Changes to a minibinder against a DUF5655 domain-containing protein

The target was a DUF5655 domain-containing protein.

Target sequence: MANNKLIEDGTRSVEDFLVGKSAHTLMLLEYFVAEFKKLGTDVILHPAKTMIGVSNSHKRIAWITQFGKSFIHVVFPLKKLYPDNTCFIKMAQVPGDDNQFNHHFRMNLKEDLNDEVLAFMQLAYREEVQ

Starting binder sequence: SMSYPELVFEMFLEYLKKELGIEVVGFDDDKLETDDEDTTVPVANGSITLWTFLDLYIFFYKKYID

Modelled complex:
Amino acid sequence: MANNKLIEDGTRSVEDFLVGKSAHTLMLLEYFVAEFKKLGTDVILHPAKTMIGVSNSHKRIAWITQFGKSFIHVVFPLKKLYPDNTCFIKMAQVPGDDNQFNHHFRMNLKEDLNDEVLAFMQLAYREEVQ
Amino acid sequence: SMSYPELVFEMFLEYLKKELGIEVVGFDDDKLETDDEDTTVPVANGSITLWTFLDLYIFFYKKYID
């Protein structure tokens, strides 16, 4: 289970969000979050209604948007489009924001979080706030 | 009473309706658990894909909450 001291006002813990999720999905989440936290101690989780935001001390760096029976779905909101990849199943520019390109990563197995994905996680972590 | 995450979500639905003309007519959390790439969210004039709906939520959150 991901470590989730609450940073939001008045509300939902990560543990409460994760009630009822499959053991496989929880294992994927734990592994994904653990790899992100290796990049910095300022990485924290923010449960919203339907998804969990991931931030560092400067901005949101990822969103875990679906918790399926056998997968998690992750979106990296980056300032550029990175079309030369093998790990994203969808990339889309966000309407109304010329500088936000959402990169969609579907994680079914721990091995899907490979060196290419880790490089994008590092990119998301280090990308400048604008 | 409504929790903060629920309030933010209601603000998002209002944003979709008023700013983009997208009136969501039924959102079922069970759709978030499906592995079907064709999953859709029903709206007043048809549907949008789940992934488009979630992309818009992330944008809304960035612009108005964060």
């Amino acid at each position: 289970m991901a470590n989730n001291k609450l940073i939001e006002d008045g509300t939902r813990s990560v543990e409460d969000f994760l009630v009822g999720k499959s053991a496989h999905t929880l294992m994927l989440l734990e592994y994904f979050v653990a790899e992100f936290k290796k990049l910095g101690t300022d990485v924290i989780l923010h449960p919203a209604k339907t998804m969990i935001g991931v931030s560092n001390s400067h901005k949101r760096i990822a969103w875990i948007t679906q918790f399926g029976k056998s997968f998690i779905h992750v979106v990296f909101p980056l300032k550029k489009l990175y079309p030369d990849n093998t790990c994203f199943i969808k990339m889309a520019q966000v309407p109304g924001d010329d500088n936000q390109f959402n990169h969609h990563f579907r994680m079914n197995l721990k091995e899907d979080l490979n060196d290419e994905v880790l490089a994008f996680m590092q990119l998301a972590y280090r990308e400048e706030v604008q | 009473s409504m929790s903060y995450p629920e309030l933010v979500f209601e603000m998002f639905l209002e944003y979709l309706k008023k700013e983009l003309g997208i009136e969501v007519v039924g959102f079922d959390d069970d759709k978030l658990e499906t592995d079907d790439e064709d999953t859709t969210v029903p709206v007043a004039n048809g549907s949008i894909t789940l992934w488009t709906f979630l992309d818009l939520y992330i944008f809304f959150y960035k612009k108005y909450i964060d």

All structures and binding effects here were computed rather than measured, and may be mistaken.

Step 1 made the change Thr34→Ser in a loop of the starting binder, the initial reference. Thr34 had formed a backbone hydrogen bond with target Gln66. In our computational screen, the change was predicted to strengthen binding. Serine, which lacks threonine's methyl group, kept the same bond, so the contacts did not explain the gain. The Ser34 design became the reference.

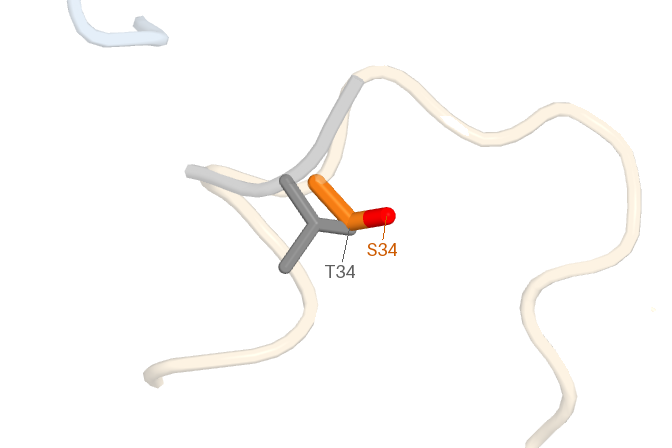
Thr34→Ser, with the old side chain gray and the new one orange; target residues, blue in close-ups, are too distant to appear here. Here and below, any dashes link polar atoms that lie close in one sampled model; the text goes by what most predictions agree on, which may be fewer bonds.

Step 2 tried Ile58→Glu/Lys62→Ile in the binder's third helix. Ile58 had rested against target Met51, Trp63 and Val75, while Lys62 had a salt bridge to target Asp97 and a hydrogen bond to Gln100. In this variant, modelled binding was much weaker than in the reference. Glu58 lost Val75 and hydrogen-bonded to target Trp63, Gln100 and Asn102, and Ile62 traded the lysine's polar links for contact with target Arg60, Trp63 and Pro77. Placing a charge on a hydrophobic patch and removing a salt bridge could each have been costly.

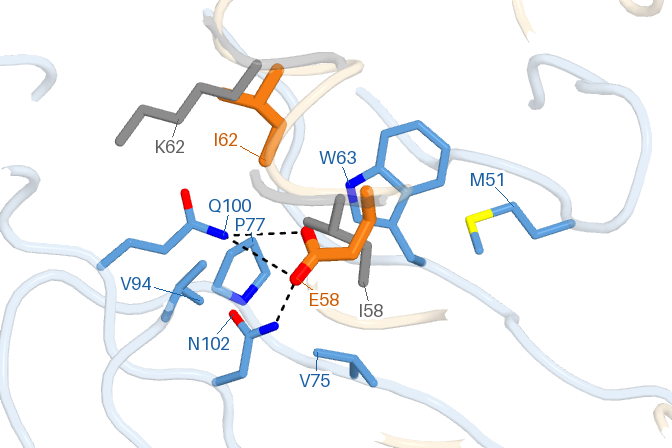
Ile58→Glu/Lys62→Ile, with target Met51, Trp63, Val75, Pro77, Gln100 and Asn102.

Step 3 introduced Leu54→Met/Tyr57→Pro in the same helix, where both original residues touched target Met51. The predicted effect on binding was a large decrease. The variant could not be placed reliably on the target. Proline lacks the backbone NH that a helix uses for hydrogen bonding and may have distorted this one, though neither change was tested alone.

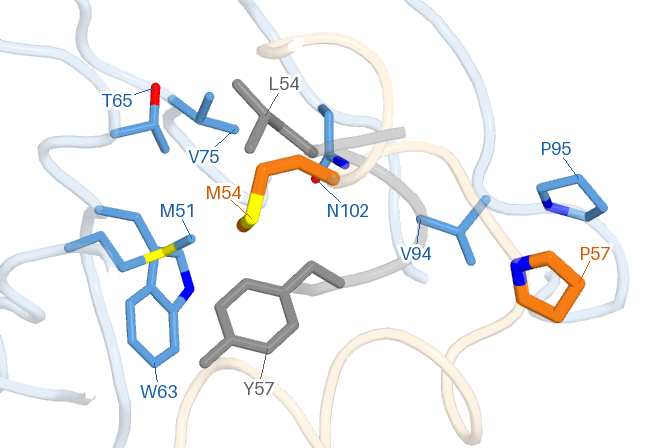
Leu54→Met/Tyr57→Pro, with nearby target residues including Met51, Trp63 and Val75.

Step 4 made Glu6→Arg in the binder's first helix, where the glutamate lay against target Lys49. The screen predicted that this would weaken binding. Arg6 still touched Lys49 but brought a positive charge close to another, so repulsion was the likely cause.

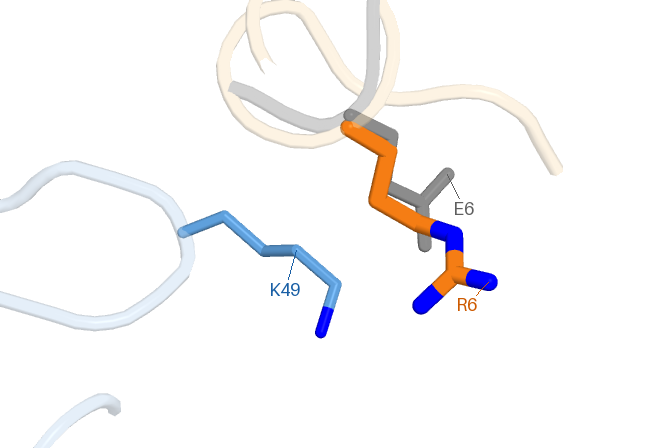
Glu6→Arg, with target Lys49.

Step 5 combined Asp35→Ser/Asp55→Asn. In the binder's loop, Asp35 touched target Phe71 and had a backbone hydrogen bond with Arg106. In its third helix, Asp55 formed a salt bridge with target Lys90 and hydrogen bonds with Asn102 and His104. The variant was expected to bind far more weakly than the reference. Ser35 retained only Phe71, and Asn55 kept its hydrogen bonds without the salt bridge. Each change removed a negative charge near a positive target residue, and either could have been responsible.

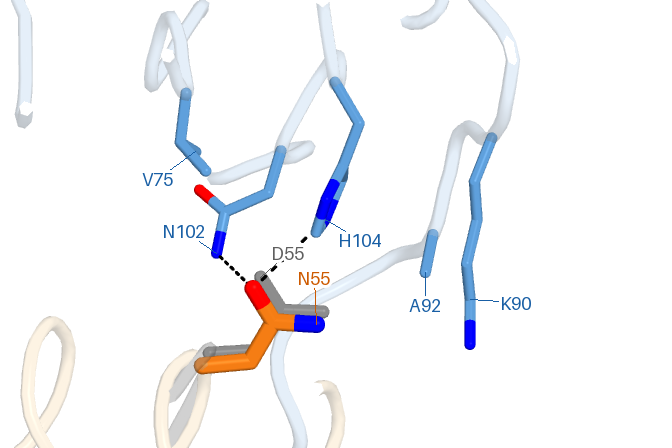
Asp55→Asn, with target Val75, Lys90, Ala92, Asn102 and His104.

Step 6 tried Asp35→Glu, lengthening the binder residue that met target Phe71 and Arg106. Computed binding showed essentially no change. Glu35 preserved both contacts and added a hydrogen bond to target Ser70. The site seemed to accept either acid, with no evident benefit from the extra bond, and the reference kept Asp35.

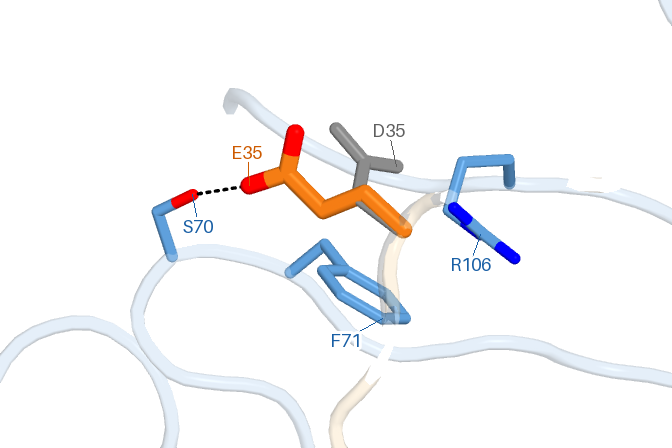
Asp35→Glu, with target Ser70, Phe71 and Arg106.

Step 7 paired Glu33→Asp/Tyr61→Asn. Glu33, in the binder's second helix, only grazed the target from Gln66 to Lys69 and at Phe71, while Tyr61, in the third, leaned on target Ala48 and Trp63. In the screen, the pair was predicted to weaken binding. Asp33 remained peripheral and Asn61 kept only Trp63. Binder Glu6 and Ile58 also lost target Lys49 and Met51, respectively. Poorer packing without the aromatic ring was plausible, but the two changes could not be separated.

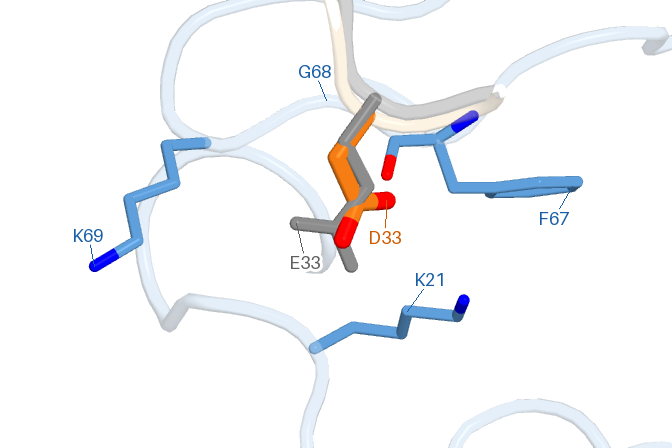
Glu33→Asp, with target Lys21, Phe67, Gly68 and Lys69.

Step 8 made Ile58→Val, shortening the binder side chain that sat on target Met51, Trp63 and Val75. In this variant, predicted binding was weaker than in the reference. Val58 no longer reached Val75, and binder Leu54 lost target Met51. Valine was probably too small to fill the hydrophobic patch.

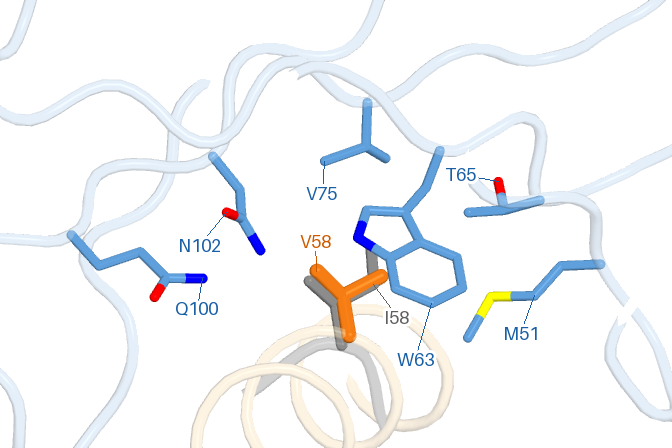
Ile58→Val, with target Met51, Trp63, Thr65, Val75, Gln100 and Asn102.

Step 9 introduced Leu32→Tyr in the binder's second helix. Leu32 had touched target Thr50 and made a backbone hydrogen bond with Gln66. The modelled result was a decrease in binding. Tyr32 kept both contacts and added a hydrogen bond to Thr50, while binder Ile58 lost target Met51. The larger ring may have shifted the fit, though the contacts gave no clear cause.

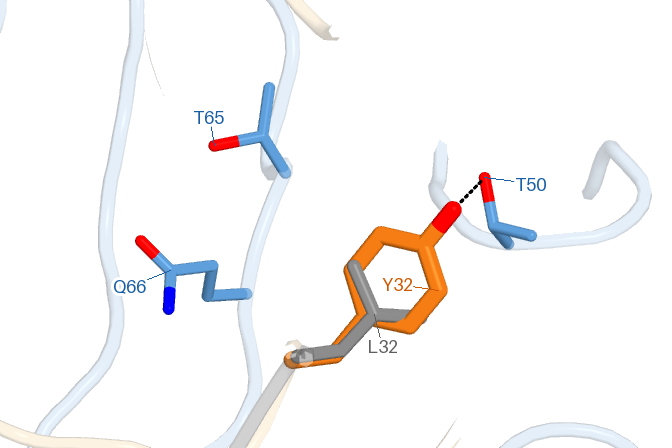
Leu32→Tyr, with target Thr50, Thr65 and Gln66.

Step 10 tried Tyr61→His, replacing the binder ring that lay on target Ala48 and Trp63. Our screen predicted stronger binding. His61 touched only Trp63, binder Tyr57 gained contact with that same tryptophan, and Ile58 lost target Met51. A smaller ring that was still aromatic may have let the helix settle better around Trp63. His61 joined Ser34 in the new reference.

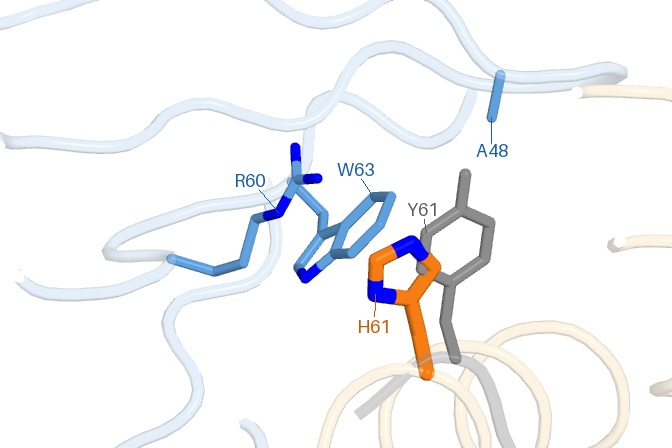
Tyr61→His, with target Ala48, Arg60 and Trp63.

Step 11 combined Phe27→Ile/Phe59→Trp. Phe27, in a binder loop, rested on target Thr50, and Phe59, in the third helix, on target Val94. The variant's computed binding was far weaker than the reference's. Ile27 had no lasting target contact, while Trp59 kept Val94 and reached target Asp97. Elsewhere, binder Tyr57 lost target Trp63, although Glu33 gained a salt bridge to target Lys21 and Ile58 regained Met51. Either the lost contact at position 27 or the added bulk at 59 could have accounted for the drop.

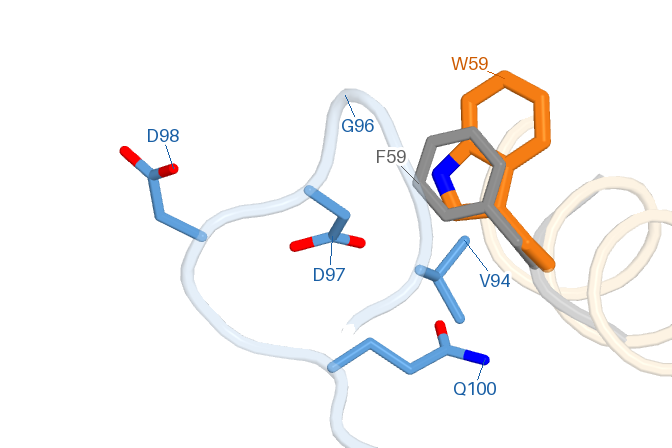
Phe59→Trp, with target Val94, Gly96, Asp97, Asp98 and Gln100.

Step 12 made Tyr4→Leu in the binder's first helix, where the tyrosine touched target Gly10. The predicted difference in binding was negligible. Leu4 only brushed target Thr11, suggesting that this position contributed little. The reference retained Tyr4.

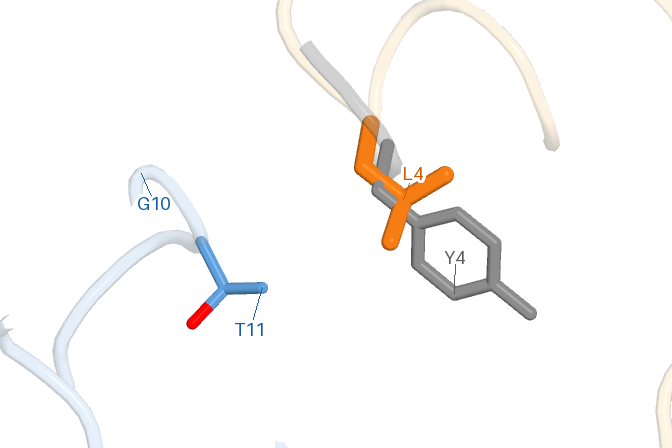
Tyr4→Leu, with target Gly10 and Thr11.

Step 13 introduced Asp55→Trp at the binder residue linked to target Lys90, Asn102 and His104. In the screen, this was predicted to weaken binding greatly. No dependable bound arrangement emerged, so new contacts could not be assigned. A bulky, uncharged ring probably could not stand in for a small carboxylate in this polar site.

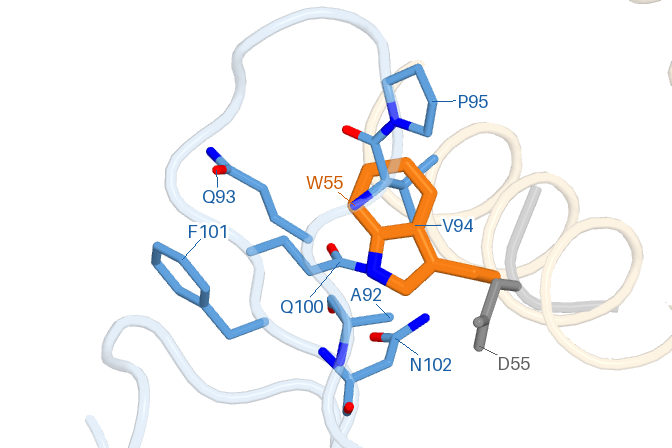
Asp55→Trp laid onto the earlier design's pose, with target residues including Ala92, Val94, Pro95, Gln100 and Asn102.

Step 14 made Ser34→Thr, restoring the binder's starting residue where serine had a backbone hydrogen bond with target Gln66. The variant was expected to bind about as strongly as the reference. The bond persisted, as one made through the backbone often does. Ser34 stayed, but its earlier advantage now looked uncertain or dependent on the rest of the sequence.

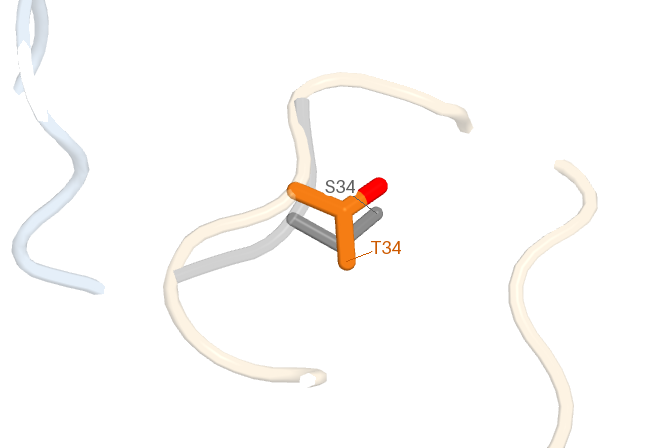
Ser34→Thr, with no target residue near enough to be drawn.

Step 15 tried Lys62→Asn. In the current reference, this binder lysine made only a glancing contact with target Gln100. The computed effect was a large decrease in binding. Asn62 hydrogen-bonded to Gln100, binder Asp29 gained a salt bridge to target Lys49, Ile58 regained target Met51, and Tyr57 lost target Trp63. These shifts did not explain so large a drop. Lys62 had paired with target Asp97 in earlier models, so its positive charge may have mattered.

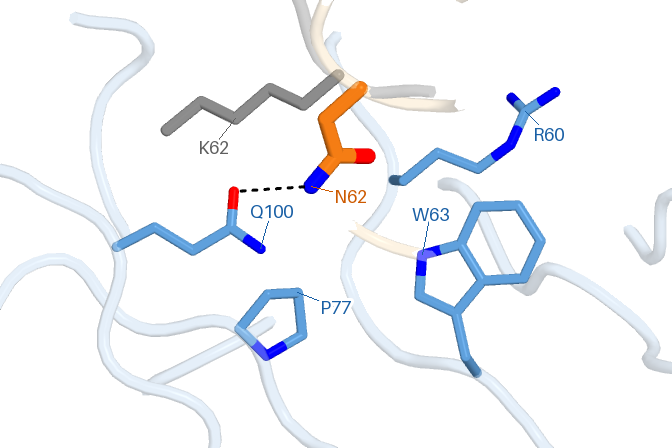
Lys62→Asn, with target Arg60, Trp63, Pro77 and Gln100.

Step 16 made Asp35→Leu. In this reference, the binder's aspartate touched target Phe71 and formed a salt bridge with Arg106. The screen predicted much weaker binding. Leu35 lay against both residues but could not pair with the arginine's charge. Again, binder Ile58 regained target Met51 and Tyr57 lost Trp63. Since glutamate had been tolerated here, the missing negative charge was the likeliest reason.

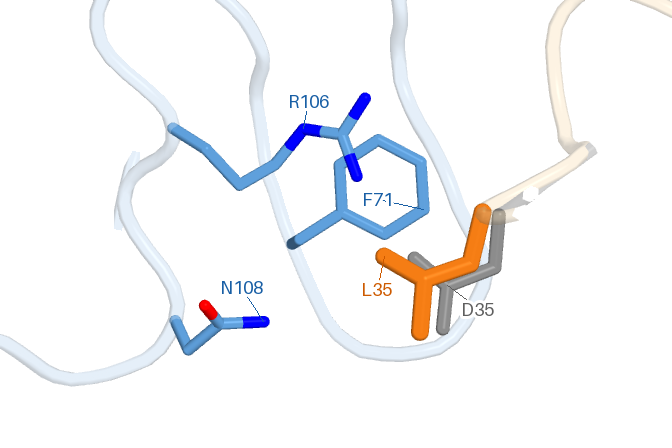
Asp35→Leu, with target Phe71, Arg106 and Asn108.

Step 17 paired Tyr57→Glu/Phe59→Ala in the binder's third helix. Tyr57 had rested on target Met51 and Trp63, and Phe59 on target Val94. In this variant, modelled binding was stronger than in the reference. Glu57 touched target Thr50 and Met51 and hydrogen-bonded to Thr50, while Ala59 still reached Val94. Binder Asp29 gained a salt bridge to target Lys49, and Ile58 recovered Met51. The new hydrogen bond or a closer fit without the large rings may have helped, but neither change was isolated. Both were carried into the reference.

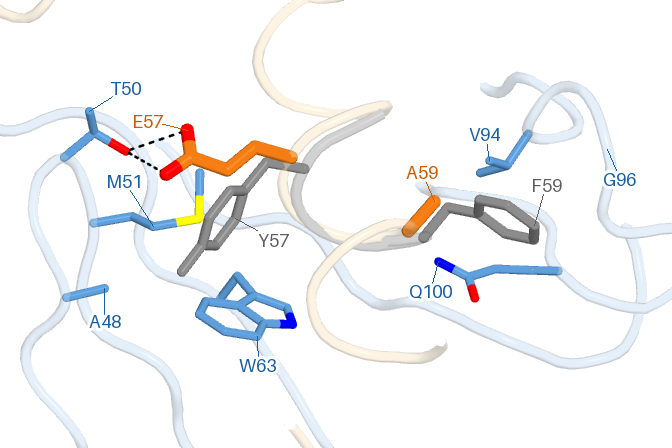
Tyr57→Glu/Phe59→Ala, with target residues including Thr50, Met51, Trp63 and Val94.

Step 18 introduced Ile58→Trp where the binder met target Met51, Trp63 and Val75. The predicted result was a steep fall in binding. Trp58 kept Trp63 but exchanged the others for target Pro77, Val94, Gln100 and Asn102. Among other shifts, binder Asp55 fitted less closely against target Asn102, and Leu56 lost target Pro95. The ring was probably too large for the patch and disturbed its neighbours.

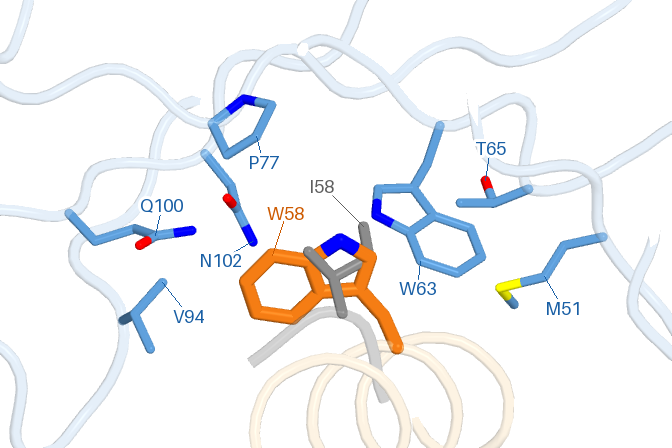
Ile58→Trp, with target Met51, Trp63, Pro77, Val94, Gln100 and Asn102.

Step 19 tried Asp55→His, replacing the binder carboxylate that paired with target Lys90 and hydrogen-bonded to Asn102 and His104. In our screen, this was predicted to weaken binding sharply. His55 kept the bond to Asn102 and touched target Val94, but lost Lys90 and His104. Binder Leu56 and Ala59 also came away from target Pro95 and Val94. Together with the asparagine and tryptophan variants, this suggested a need for a compact, negatively charged side chain.

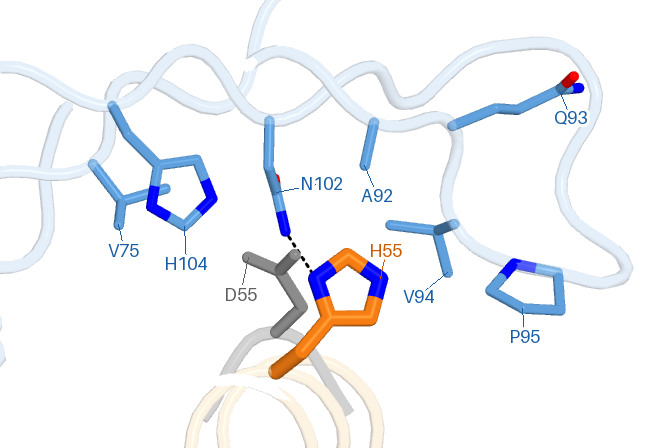
Asp55→His, with target residues including Val94, Pro95, Asn102 and His104.

The best design overall came from step 17 and carried Thr34→Ser/Tyr57→Glu/Phe59→Ala/Tyr61→His. Its predicted binding was far stronger than that of the starting design, and its interface was modelled with confidence.

Final binder sequence: SMSYPELVFEMFLEYLKKELGIEVVGFDDDKLESDDEDTTVPVANGSITLWTFLDLEIAFHKKYID

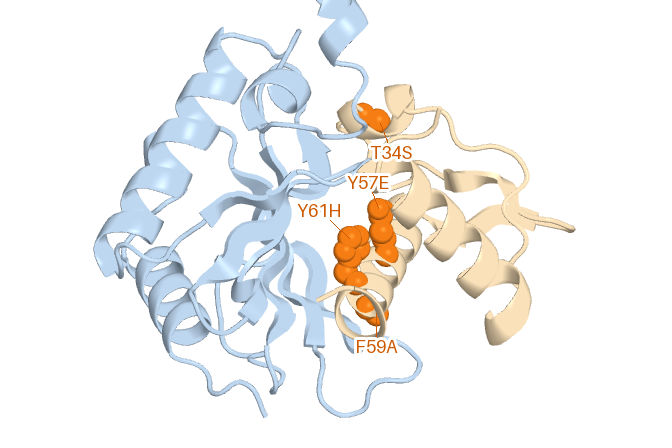
The whole final complex, with the target pale blue, the binder pale orange and the side chains that differ from the start as orange spheres.

The predictions favored an interface carried mainly by the binder's third helix. Position 55 was best served by aspartate, facing target Lys90, Asn102 and His104. Position 58 suited a medium-sized hydrophobic residue against target Met51, Trp63 and Val75, with isoleucine ahead of both valine and tryptophan. Histidine was preferred at 61 beside target Trp63, and lysine at 62 near target Asp97 and Gln100. Glu57 and Ala59 were favored as a pair. Binder Trp51 lay against target His73, Ile89, Lys90 and His104 and hydrogen-bonded to Gln66, but it was never varied.

Outside that helix, the predictions favored an acid at binder position 35 near target Arg106, although that salt bridge was absent from the final model. They also supported keeping Leu32 and, less certainly, Phe27 against target Thr50. They argued against a positive charge at position 6 beside target Lys49, against removing the charges at 35, 55 or 62, and probably against a charge at 58 or a proline within the third helix. An added hydrogen bond was no guarantee of stronger predicted binding, and matching charge and side-chain size to each site appeared to matter more.